Student: The target is a NIPSNAP family protein from Actinomycetota: MIVEQRDYHVFTGKLPELVRLYADDGIAIQQEVLGGFIGAFTTDVGALSTYTSLWGYPSYAARDERRATLQAREDWRAFLVRIQPLIHTQQNRILVPTPFSPIGS

The starting nanobody, numbered sequentially like the target, is: QWQLVESGGGLVQAGGSLRLSCTASGFTVSTTIMGWYRQTAGNEREWVAFIYRGGGTVYADSVKGRFTISRDNAKNTVYLQMNSLKPEDTAVYYCAARRLGAYEKSWGQGTPVTVSS

A model of the two together, with the target as the first chain:
Amino acid sequence: MIVEQRDYHVFTGKLPELVRLYADDGIAIQQEVLGGFIGAFTTDVGALSTYTSLWGYPSYAARDERRATLQAREDWRAFLVRIQPLIHTQQNRILVPTPFSPIGS
Amino acid sequence: QWQLVESGGGLVQAGGSLRLSCTASGFTVSTTIMGWYRQTAGNEREWVAFIYRGGGTVYADSVKGRFTISRDNAKNTVYLQMNSLKPEDTAVYYCAARRLGAYEKSWGQGTPVTVSS
């Protein structure tokens, strides 16, 4: 199992709107297509105005396939157009669960 | 079992308006992503507008500001209000629904719209 962390650095003042758009419209599409949703968070202390989501996949091959399926959907791509102006930068990382992790073990 | 029935197409003068309706049976429109597509001869169907489960809407650039998608949950119906129609809006208009996570869309039969100059 691998875990992808995705960080969106959102323009100051736009984080509540980004969260609302995901809550109302976007997250259900992602959950149904990607599977393995762990959680989504905002930063309270540190790099403010940041939206973080965590996703579990059984393999890199599954991640690539499911993300390709998501990106092929016209309704998902249209949703991205609505949120992209709110996002300044984004990064990701791939995490490997430890043997004692409640996720992945 | 999912059925979609479009209505409201016809012939209209440029600058005119039409309202298309799409009534669903076998599912509730508020639990899916509903969309309008259109198809001109020799081309693939192209999306025009979506309404998401949460009620958010999005439009193709070619219709933005002229078309409005809406939903009436009590009637299980989705509408496309088309204003300021142009000859290039001439197409067969299709209603579509997508189950969450489904690969395939459910389609209506299409309703022709002709905009004359």

Tutor: All structures and outcomes here are computed, with no experiment behind them.

Student: What does Y52V do in the binder's CDR2?

Tutor: It is predicted to bind worse than the start. Y52 rests against target D25, I29, D75 and F79 and hydrogen-bonds to the backbone of D75 and F79. Valine has neither that reach nor a hydroxyl, and the variant cannot be placed reliably.

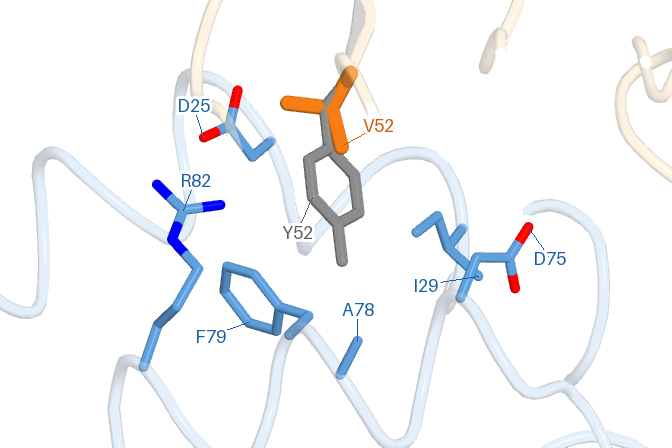
Y52V overlaid on the earlier pose, with the old side chain gray, the new one orange, and target D25, I29, D75 and F79 blue. Only one of the repeated predictions is pictured each time, with dashes for its possible hydrogen bonds; the discussion ignores those that don't recur across predictions.

Student: And the longer leucine, Y52L?

Tutor: It also underperforms in silico, so the start remains the running best. No dependable pose emerges, suggesting that hydrophobicity alone cannot replace tyrosine's ring and hydrogen bonds.

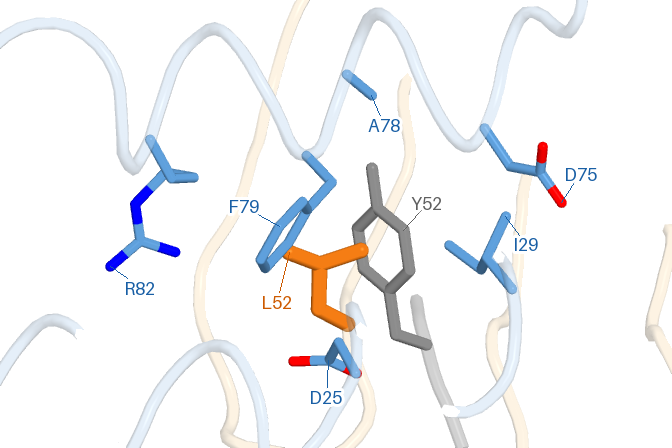
Y52L beside target D25, I29, D75 and F79.

Student: What about K105M in CDR3?

Tutor: This mutation is expected to enhance affinity greatly, and it is carried forward. Lysine only grazes target E74, and methionine makes no lasting target contact, so the contacts don't explain the gain.

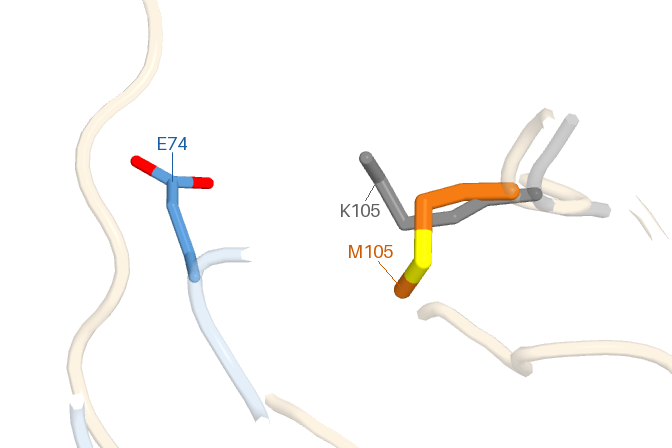
K105M near target E74.

Student: On that background, how does Y52K fare?

Tutor: It is computed to be highly unfavorable. In the running best, Y52 lies against target D25, I29, F79 and R82, with both backbone hydrogen bonds intact. Lysine could in principle pair with the nearby aspartates, but the pose becomes uncertain, so charge seems a poor substitute for tyrosine's fit.

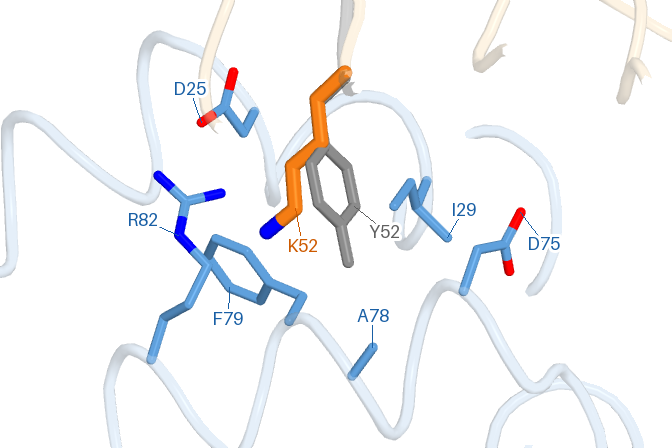
Y52K overlaid on the earlier pose, with target D25, I29, D75, F79 and R82.

Student: And F50H, also in CDR2?

Tutor: Predicted binding is far worse. F50 covers target E74, D75 and A78, whereas the histidine variant has no reliable placement. A smaller, more polar ring probably packs less well against this helix.

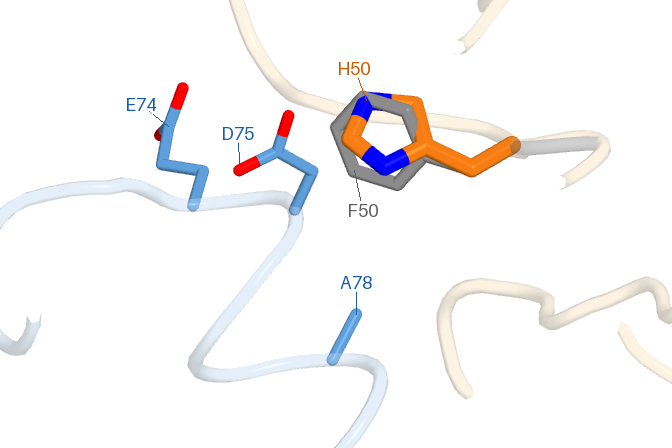
F50H overlaid on the earlier pose, with target E74, D75 and A78.

Student: What happens with Y52W?

Tutor: It underperforms badly in silico, leaving the pose unresolved. Tryptophan is aromatic, but it is bulkier and its hydrogen-bond donor sits elsewhere, so it may be unable to reproduce tyrosine's bonds to the target backbone.

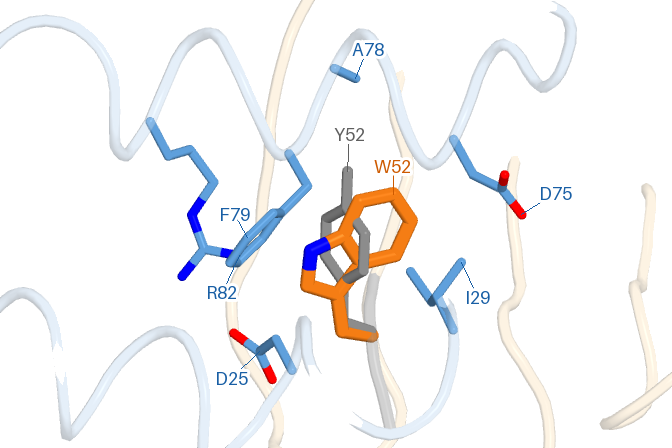
Y52W overlaid on the earlier pose, with target D25, I29, D75, F79 and R82.

Student: How about G56E in CDR2?

Tutor: It is expected to reduce affinity sharply. G56 just brushes target D25 and R82, and with glutamate no convincing complex forms. The added side chain may crowd the site or be repelled by D25.

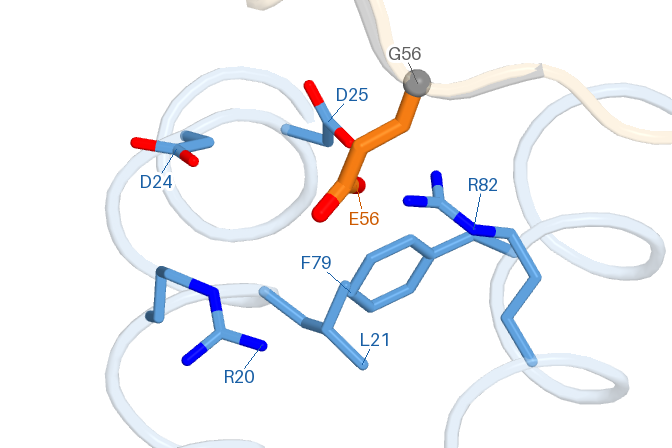
G56E overlaid on the earlier pose, with target D24, D25 and R82.

Student: Y52F removes only the hydroxyl. What follows?

Tutor: The variant is predicted to bind far worse, and its placement is uncertain. Phenylalanine keeps the ring but cannot donate a hydrogen bond to the backbone of target D75 or F79. Together, the substitutions here suggest a need for a hydroxyl held just where tyrosine holds it.

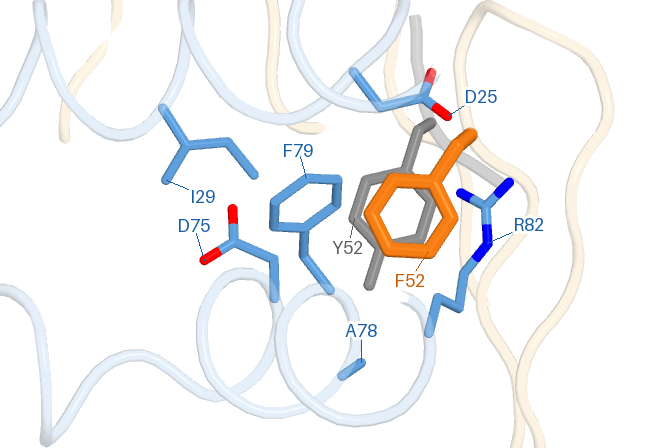
Y52F beside target D25, I29, D75, F79 and R82.

Student: What does I33N do in CDR1?

Tutor: It is computed to be very unfavorable. I33 nestles against target I29 and D75, while asparagine gives no trustworthy pose. A polar amide is presumably a poor partner for the nonpolar I29.

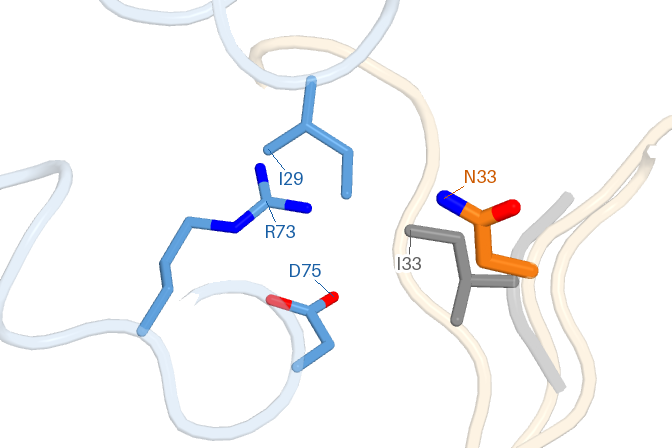
I33N overlaid on the earlier pose, with target I29, R73 and D75.

Student: And G54W in CDR2?

Tutor: A large drop in affinity is expected. The backbone of G54 hydrogen-bonds to target D25 and to the backbone of target D24. With tryptophan the binder finds no clear position, perhaps because so much bulk prevents that close approach.

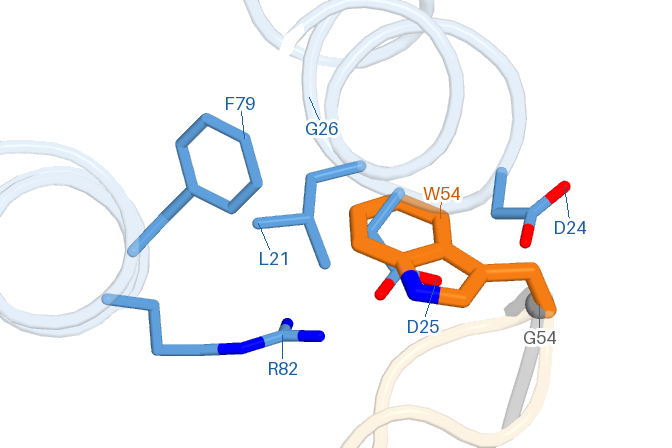
G54W overlaid on the earlier pose, with target L21, D24, D25 and G26.

Student: How does the G101K trial in CDR3 turn out?

Tutor: It underperforms by a wide margin in silico. G101 lightly touches target E32. Although lysine offers the opposite charge, the pose becomes unreliable, so the loop may need glycine's small size or flexibility.

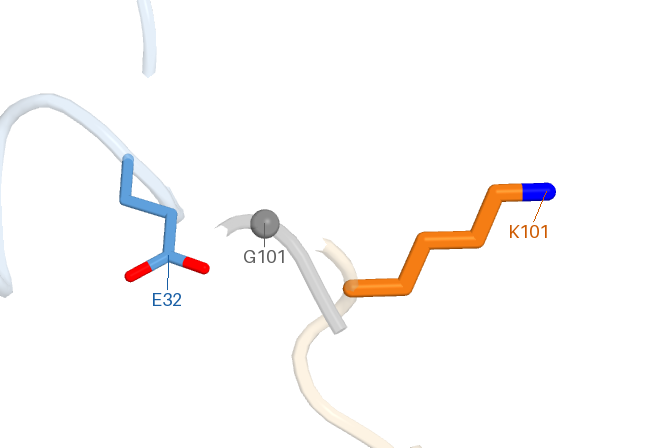
G101K near target E32.

Student: What about T32A in CDR1?

Tutor: It is predicted to bind far better and joins K105M in the running best. Neither threonine nor alanine steadily touches the target. Elsewhere, binder Y37 gains packing against target E74, binder V58 reaches target V81, and the backbone of binder G56 hydrogen-bonds to target D25, while binder L100 loses its packing against target E32. The effect looks indirect, possibly a change in how the loops settle.

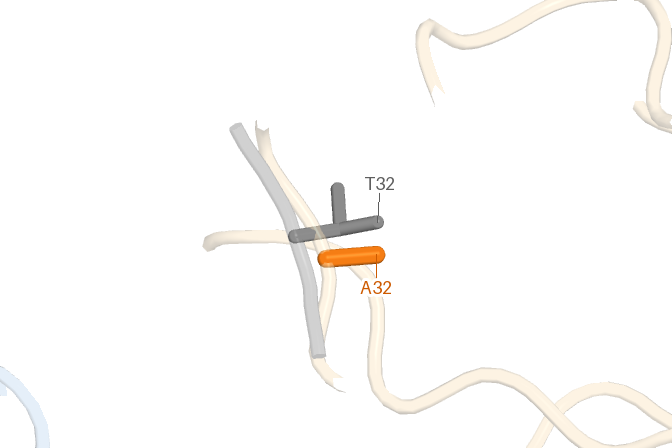
T32A, with no target residue close enough to draw.

Student: And V58A in CDR2?

Tutor: That mutation is expected to reduce affinity. Valine sits against target A78, V81 and R82, whereas alanine only skims A78 and R82. Binder W47 also loses packing with target E74, and binder Y52 with target R82. A backbone hydrogen bond gained between binder G54 and target D24 apparently cannot compensate.

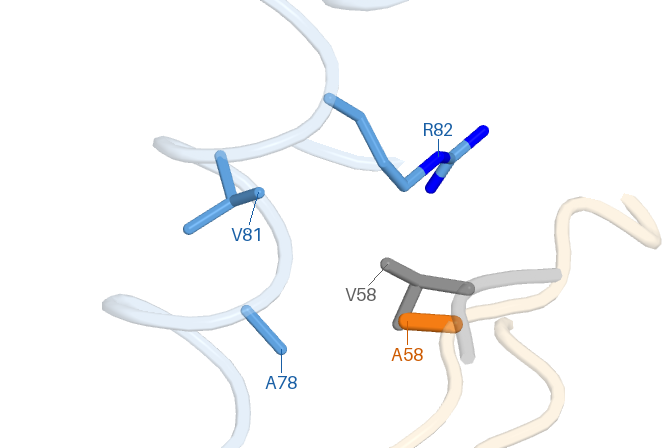
V58A beside target A78, V81 and R82.

Student: What comes of Y103K in CDR3?

Tutor: It outperforms the running best in silico and is kept alongside T32A and K105M. Neither residue has a stable target contact, and the hydrogen bond from binder G56 to target D25 disappears, so the contacts leave this gain unexplained.

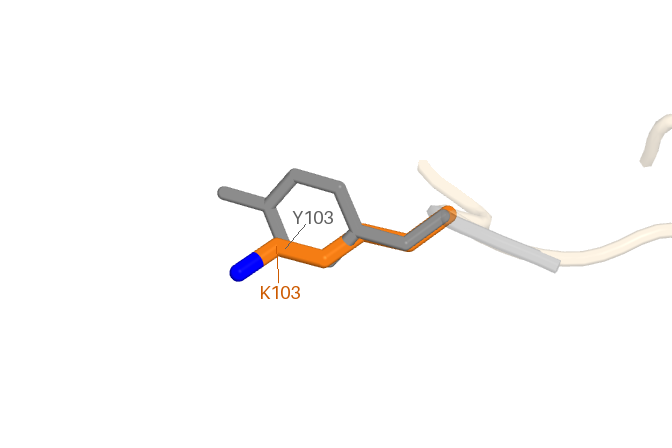
Y103K, with no target residue near enough to show.

Student: How does G55Y do in CDR2?

Tutor: It is computed to be unfavorable. Glycine and tyrosine alike make only glancing contact with target D25, and binder G56 regains its hydrogen bond to that residue. The contacts offer no clear cause, though the turn may prefer a flexible glycine.

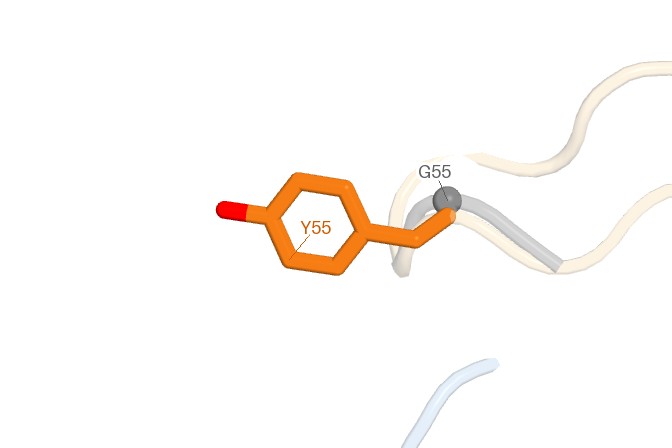
G55Y, with no target residue within drawing range.

Student: And V58F?

Tutor: Binding is predicted to be much worse. Valine's fit against target A78, V81 and R82 gives way to an uncertain pose. Since alanine also falls short, this spot seems to suit a medium-sized nonpolar side chain.

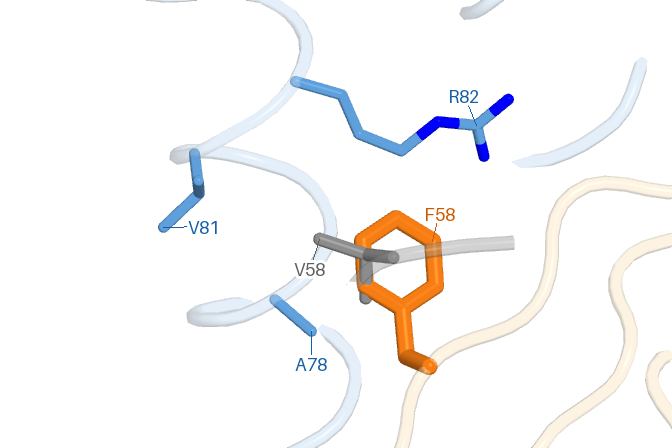
V58F beside target A78, V81 and R82.

Student: What does G54A do?

Tutor: Predicted binding is about unchanged, so the running best keeps glycine. Alanine preserves the backbone hydrogen bond to target D25 and adds packing against target D24, without evident benefit. There appears to be room for a methyl group, though not for tryptophan's rings.

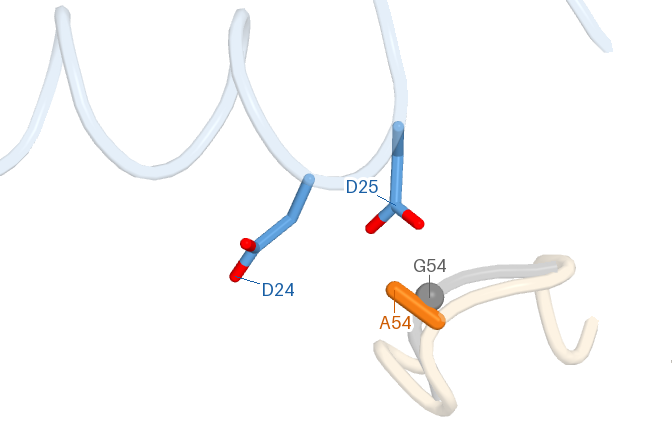
G54A beside target D24 and D25.

Student: Which design comes out best overall?

Tutor: T32A+Y103K+K105M, which is predicted to bind far better than the start: QWQLVESGGGLVQAGGSLRLSCTASGFTVSTAIMGWYRQTAGNEREWVAFIYRGGGTVYADSVKGRFTISRDNAKNTVYLQMNSLKPEDTAVYYCAARRLGAKEMSWGQGTPVTVSS

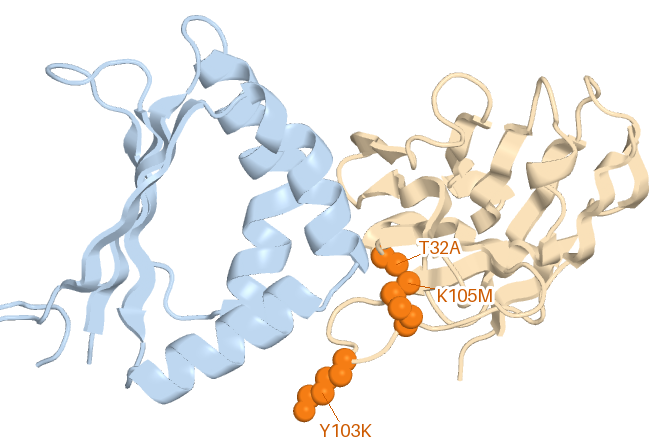
The final complex, with the target pale blue, the binder pale orange and the side chains that differ from the start as orange spheres.

Student: So what does this target want from a binder?

Tutor: The predictions favor closely fitted aromatic and nonpolar side chains against its helices. That means tyrosine at binder position 52, packing against target D25, I29, F79 and R82 and hydrogen-bonding to the backbone of D75 and F79. They also favor phenylalanine at 50 over target E74, D75 and A78, isoleucine at 33 against target I29 and D75, and valine at 58 against target A78, V81 and R82.

Around that core, the binder's framework Y37 hydrogen-bonds to target E74, its W47 lies on target E74 and A78, and its R98 forms a salt bridge with target D75 despite the like charge of target R73 nearby. No trial varies those three.

The predictions favor keeping binder position 54 small and retaining glycine at 55, 56 and 101, where G101's backbone hydrogen-bonds to target E32. They disfavor replacing Y52, making 33 or 50 polar, and markedly shrinking or enlarging 58. Alanine at 32, lysine at 103 and methionine at 105 are all favored without steady target contact, so positions outside the contact surface deserve attention too.